Side-chain replacements in a minibinder against a Marinoscillum lipocalin-like protein

The target is a lipocalin-like domain-containing protein from Marinoscillum. The site combines a patch of strands and a short turn with a long loop rich in lysine and arginine.

Target sequence: MKPTSILIPFILLLISSCSQYDCCVLIDDERSLVGKWQVFEYGYSPGGGYIVEQVPDSPVQILEFKAGGVFSSNYTGLKDFNTYRVLVDSATDGYILSLAEVRTGRKSKETAEYSLVGEGDHLKLYYRYCIEGCHIGIKPLR

Starting binder, 64 residues: GDDDYMIVIYEDKEDGTRYLVEFKDENDDFDAIDQNTGKELSELPEETKEKIKEYVRKVKEEDQ

Modelled complex:
Amino acid sequence: MKPTSILIPFILLLISSCSQYDCCVLIDDERSLVGKWQVFEYGYSPGGGYIVEQVPDSPVQILEFKAGGVFSSNYTGLKDFNTYRVLVDSATDGYILSLAEVRTGRKSKETAEYSLVGEGDHLKLYYRYCIEGCHIGIKPLR
Amino acid sequence: GDDDYMIVIYEDKEDGTRYLVEFKDENDDFDAIDQNTGKELSELPEETKEKIKEYVRKVKEEDQ
């Protein structure tokens, strides 16, 4: 028996406030990404260490995820992708963002795959083919 | 492998709706999502599923 009515005045406010905004971005399907995200940093390893650099706010670099797997971006290296999917890696139970450039009537099998990692209200997208690691950091544009 | 999922956009000529479709050459299964609504294959009308299935078959044959 789970009576939620006892704490409705306080818990409704706290639950609504705490579950999504204070701790982390929840990634559990493609709908978790829907919206616009600003790229604010990128990371890479030139050998001997991992370096993180800030992405300038002007011009703003955006990833946009729409319902139905529709993707767009002005970020260098991602500009040509127009579709996305969020997949579960059955070996690790981690989430994978899969981006593709797909044209009507023309099949494609090339994808760019990123491990999705939540950090507070930000996401890090680690490109899966960087042996020593590379990522871009994104945050909600709103 | 060399025969990973293939991805195509199918456009229904009657209403212009676009579907993101994924399939493998070696089997008849496919997955699809309506790009306007986000509805997945299990939520699509059976007529629509048959149109997509036929389109996938045609795409596979054109690759031969």

All structures and changes in binding described here are computational predictions, not experimental observations.

At the start, binder residues 6 to 9, in the first strand, run along target loop residues V102 to K109 and form backbone hydrogen bonds there. Binder L20 and E22 meet target T83 and R85, while binder F23, V59 and D63 gather around target K107. Below, residues belong to the binder unless marked as the target's.

The first design makes the replacement E40K, at a loop glutamate with no lasting target contact. It ranks better and becomes the running best. K40 forms a salt bridge with target E30, which probably outweighs its closeness to the positive target R85. L20 gains contact with target R85, while I9 and Y55 lose their hydrogen bonds to target G105.

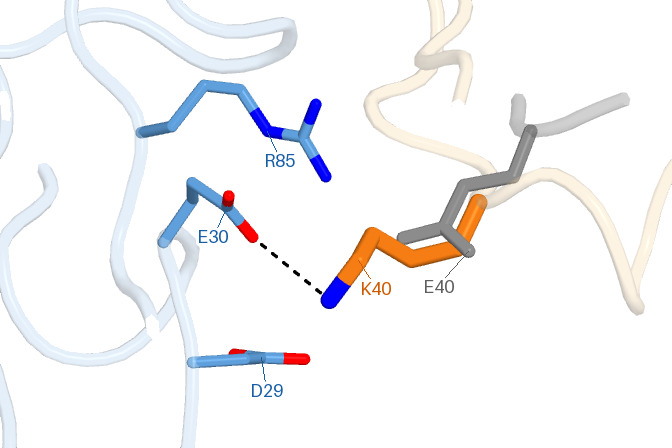
E40K near target D29, E30 and R85, with the old side chain gray, the new one orange and target residues blue. In every panel, a dashed line is a polar contact in that particular model; some don't hold up in repeat predictions, and the text doesn't count them.

The next design pairs G38N with K40Y, changing a loop glycine that grazes target A67 and G68 and the lysine bridged to target E30. It ranks far worse, and no reliable bound arrangement emerges. Tyrosine cannot keep the salt bridge, and asparagine may crowd the target's turn, but the effects cannot be separated.

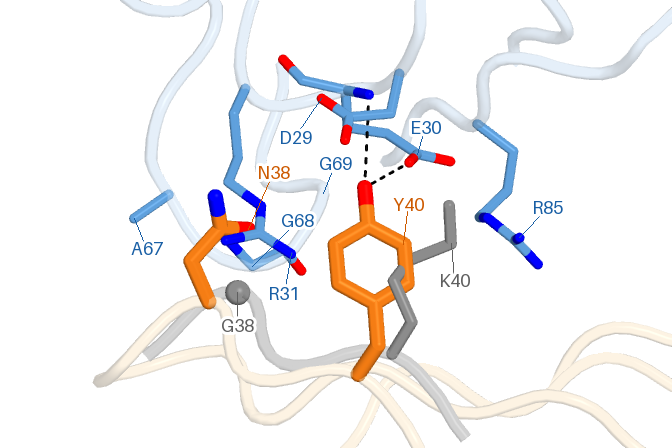
K40Y and G38N, with target D29 to R31, A67 to G69 and R85.

I9L alters a first-strand residue resting on target V102, and G38Q accompanies it at the glycine beside target A67 and G68. The pair ranks far worse than the running best. The binder cannot be placed with confidence, as with the previous replacement of G38, hinting that this loop needs glycine's small size or flexibility.

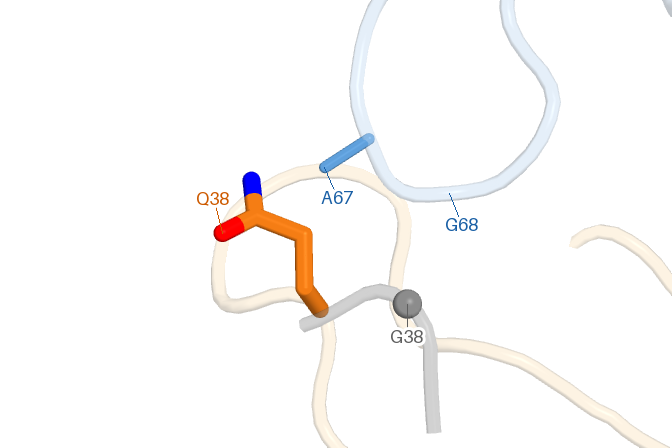
G38Q beside target A67 and G68.

L20M and E43D change a second-strand leucine lying against target T83 and R85 and a loop glutamate bridged to target R31. This design also ranks far worse, leaving no dependable complex to inspect. Flexible methionine may fit less snugly, or the shorter aspartate may not reach the arginine.

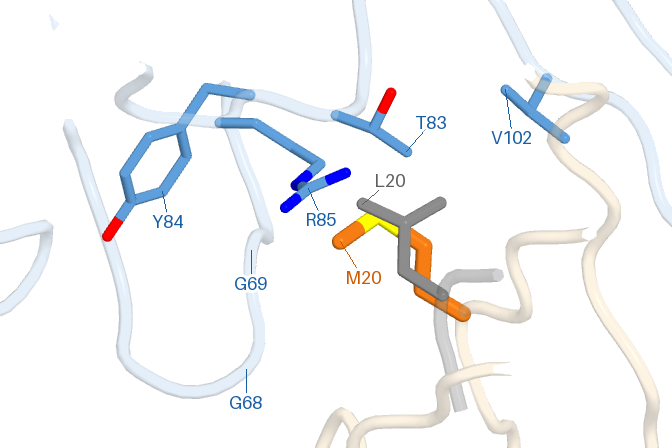
L20M among target G68, G69, T83 to R85 and V102.

A32I, at a third-strand position without steady target contact, is combined with D63E, at the loop aspartate that pairs with target K107. The result ranks far worse, and its placement on the target is uncertain. A longer acid could misalign the salt bridge, or the bulky isoleucine could disturb the binder's own fold.

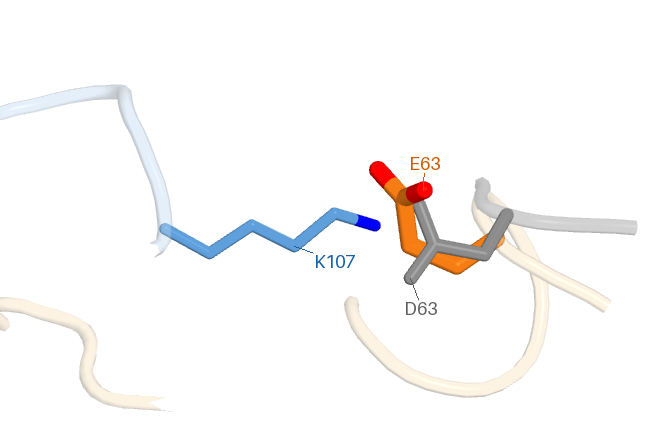
D63E and target K107, with the variant laid onto the earlier design's pose.

D31L and D63N replace aspartates that form salt bridges, from the third strand to target R85 and from a loop to target K107, respectively. Together they rank far worse. No trustworthy pose is found, plausibly because neutral side chains no longer complement these positive residues, though neither replacement is tested alone.

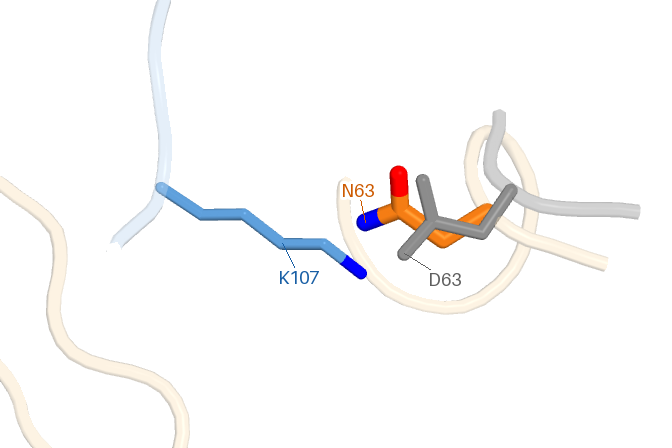
D63N next to target K107.

The next design carries D2S, in a loop with no regular target contact, and M6W, where the first-strand methionine lies against target K107 and K109. It ranks better, so both replacements join E40K in the running best. W6 keeps those neighbors and adds target S108, while V8 gains contact with target G105 and R106, and I9 with target R103. The broad ring probably suits the lysines' hydrocarbon stems, although D2S may contribute.

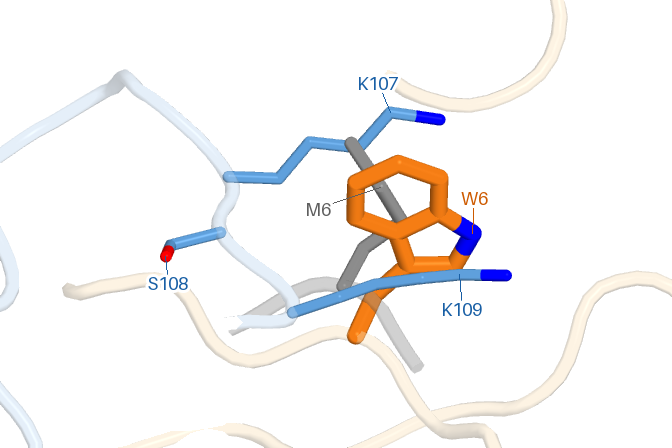
M6W against target K107, S108 and K109.

I7V shortens a first-strand residue that touches target V102 and shares a backbone hydrogen bond with target S108, while E22F replaces the second-strand glutamate bridged to target R85. The design ranks about the same and is not kept. V7 preserves the isoleucine's contacts, and F22 still leans on target R85, so packing may partly stand in for the lost charge pair.

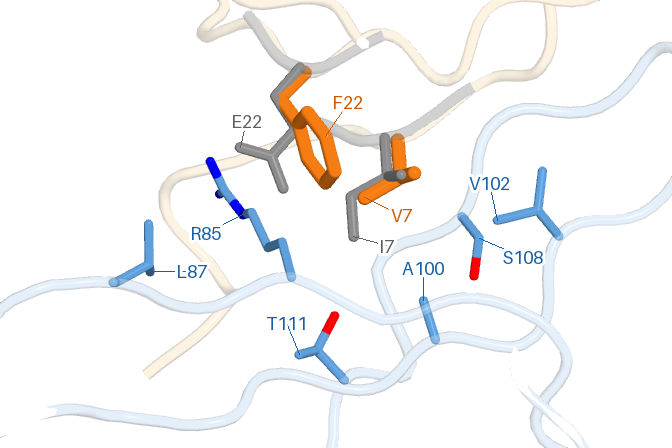
I7V and E22F, with target R85, V102, S108 and nearby residues.

E22L alone changes that same partner of target R85. The ranking is essentially unchanged, and the running best retains E22. Leucine stays in contact with the arginine, and Y55 regains its hydrogen bond to target G105. The salt bridge from position 22 therefore appears dispensable.

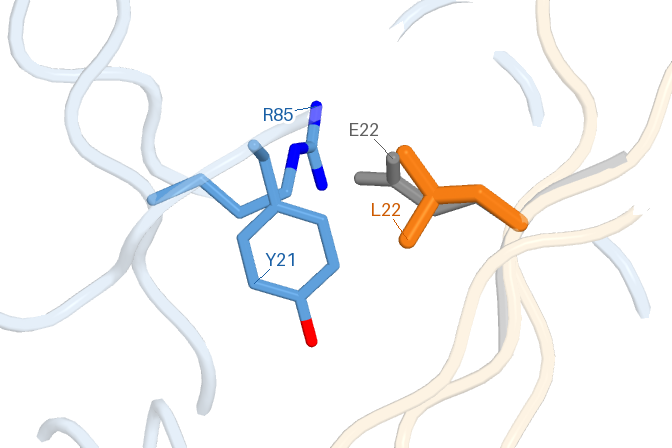
E22L near target Y21 and R85, with the old binder laid onto the new pose.

W6D and K40E put acids in place of the tryptophan spanning target K107 to K109 and the lysine now bridged to target D29 and E30. This combination ranks far worse and yields no credible complex. Undoing the earlier gain at position 40 is a likely cause, since glutamate would face target acids, but losing the ring may also matter.

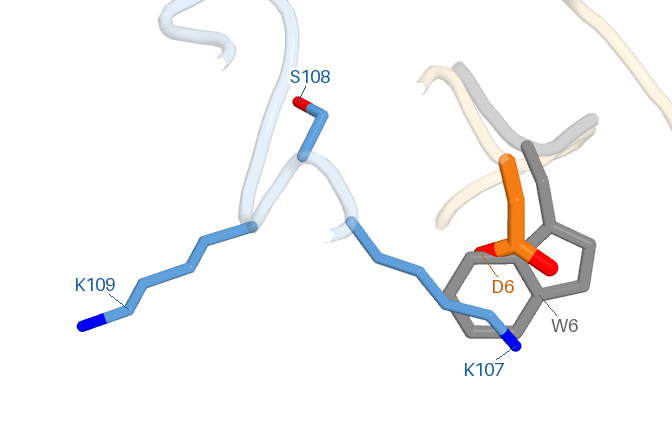
W6D beside target K107, S108 and K109.

D25E lengthens a loop acid that only brushes target K107. It ranks level with the running best and is set aside. The glutamate's contact is just as marginal, suggesting that extra reach adds little.

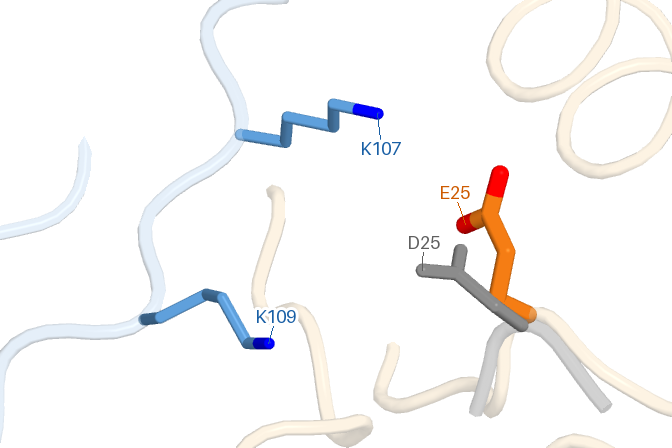
D25E near target K107 and K109.

W6D is next paired with I7N, changing the ring on target K107 to K109 and the isoleucine on target V102. The design ranks about the same, leaving the running best in place. D6 forms salt bridges with target K107 and K109, which may compensate for the missing ring. N7 keeps the contact with target V102 and the backbone bond to target S108. Tolerance of D6 here points toward K40E as the main liability in the earlier pairing.

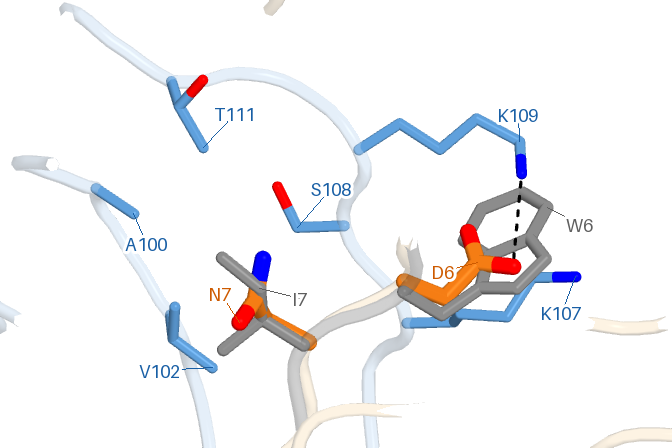
I7N and W6D, with target A100, V102, K107 to K109 and T111.

Another design combines I7V, at the contact with target V102, and L20F, at the leucine on target T83 and R85. It ranks far worse. Both new residues retain those partners, but E22 no longer packs against target R85, I9 leaves target R103, and K40 loses its bridge to target D29. Since V7 is tolerated alongside E22F, the larger ring at position 20 is the likelier cause, perhaps by shifting the binder.

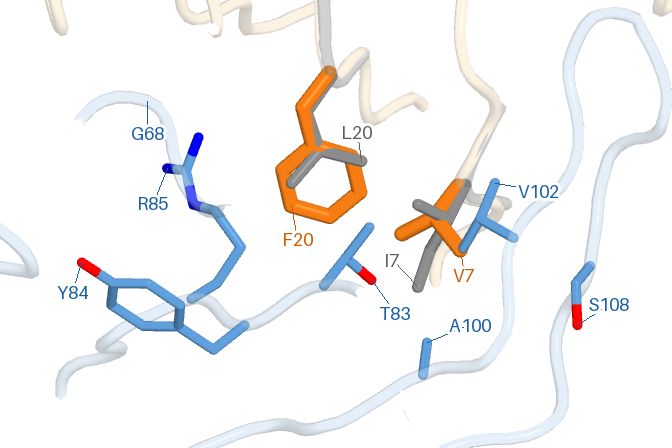
I7V and L20F among target residues including T83, R85, V102 and S108.

E11Q neutralizes a first-strand glutamate at the fringe of target T104. The ranking hardly moves, and the replacement is dropped. Glutamine remains equally peripheral, so this charge seems unimportant.

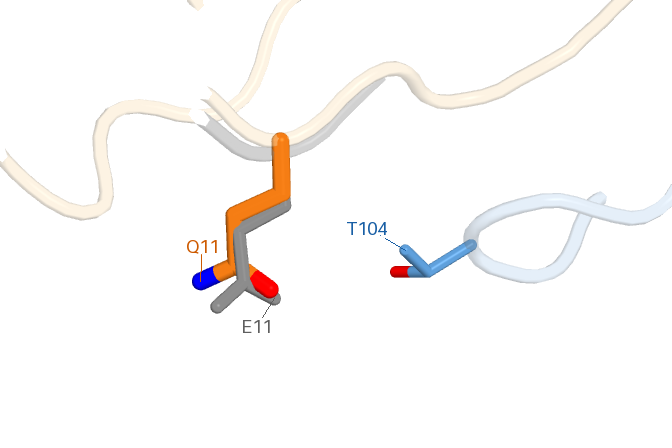
E11Q beside target T104.

I7L reshapes the side chain on target V102, and D34T changes a third-strand aspartate that skims target G68. The pair ranks better and is carried forward. L7 and T34 keep their predecessors' contacts, but L20 now reaches target V102 and F23 meets target K107. The backbone bond of I9 moves from target G105 to target R103, and V8 leaves target G105 and R106. A subtle reseating of the strand may explain the gain, which cannot be assigned to either replacement.

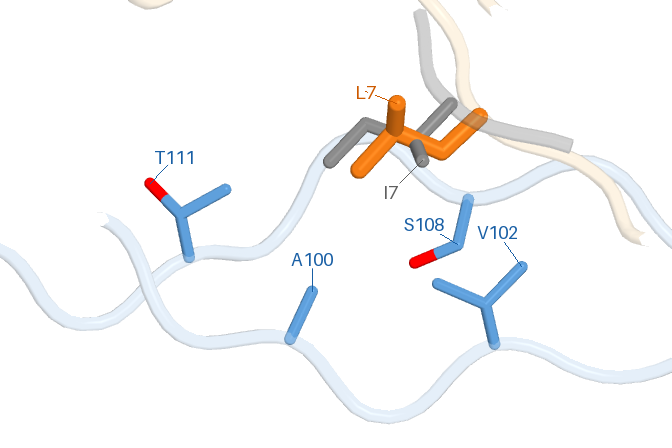
I7L with target A100, V102, S108 and T111.

D29E extends a binder loop aspartate that has no persistent contact with the target. This design ranks about even with the running best and is not adopted. The glutamate likewise finds no partner.

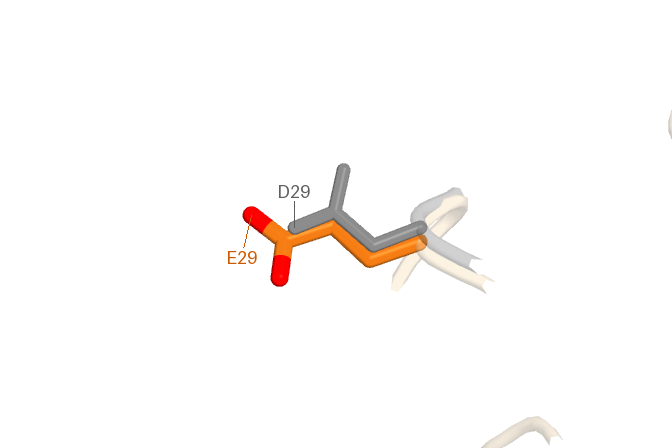
D29E, with no target residue close enough to be drawn.

I33Y and N36I replace a third-strand isoleucine resting on target G68 and a loop asparagine whose backbone bonds to that of target A67. The design ranks far worse, with no well-defined bound position. Tyrosine may be too large for this turn, or the branched isoleucine may disfavor a loop shape that asparagine readily adopts.

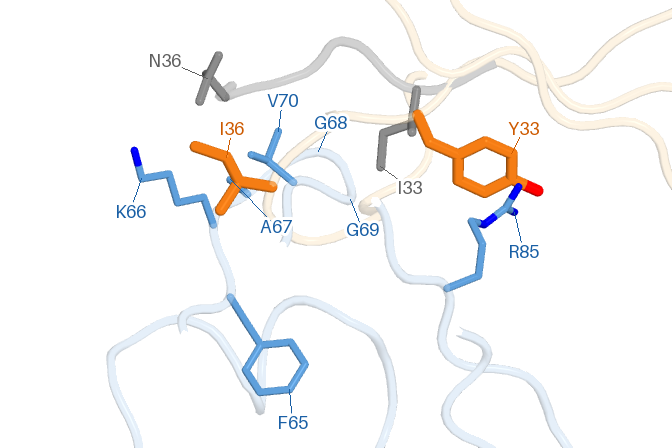
N36I and I33Y near target F65 to V70 and R85, with the variant laid onto the earlier design's pose.

L7F enlarges the residue on target V102, while V59N puts a polar group where a helix valine lies against target K107. Compared with the running best, it ranks far worse. F7 additionally touches target T111, and N59 makes a backbone-mediated hydrogen bond with target K107, but the valine's packing and a salt bridge from D25 to that lysine disappear. Disturbed surroundings of the lysine, or crowding by the ring, may outweigh the new contacts.

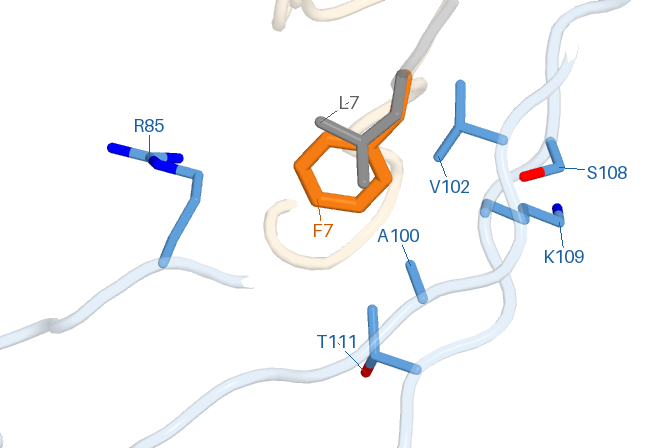
L7F among target residues including V102, S108 and T111.

The best design overall carries D2S, M6W, I7L, D34T and E40K. It ranks far better than the start, and its interface is predicted with confidence.

Final sequence: GSDDYWLVIYEDKEDGTRYLVEFKDENDDFDAITQNTGKKLSELPEETKEKIKEYVRKVKEEDQ

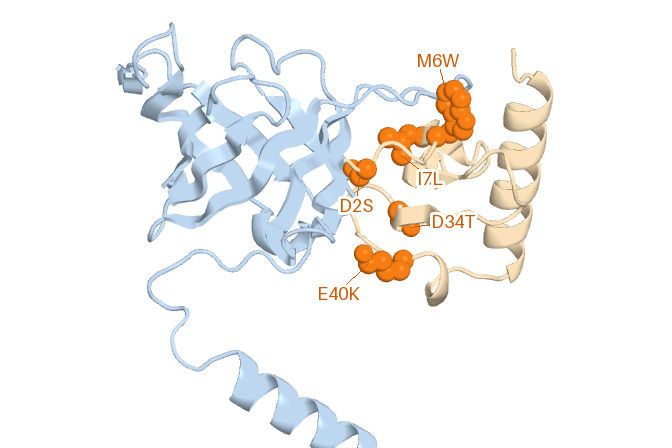
The whole final complex, with the target pale blue, the binder pale orange and side chains that differ from the start as orange spheres.

The predictions favor a binder whose first strand pairs with the backbone of the target's long loop, with L7, I9 and L20 against target V102. Tryptophan suits position 6, over target K107 to K109, though aspartate is tolerated alongside N7. Target K107 is best surrounded by nonpolar W6, V8, F23 and V59 and by acidic D25 and D63. Lysine at position 40, facing target D29 and E30, gives the only gain traced to a single replacement. Position 22 accepts an acidic or hydrophobic side chain against target R85, and conservative changes at 11, 25 and 29 make little difference.

On the evidence of paired replacements, the predictions also favor keeping G38, I33 and N36 beside the target's short turn, and D31 and E43 opposite target arginines. They disfavor phenylalanine at 7 or 20, glutamate or tyrosine at 40, asparagine at 59, and lengthening or neutralizing D63.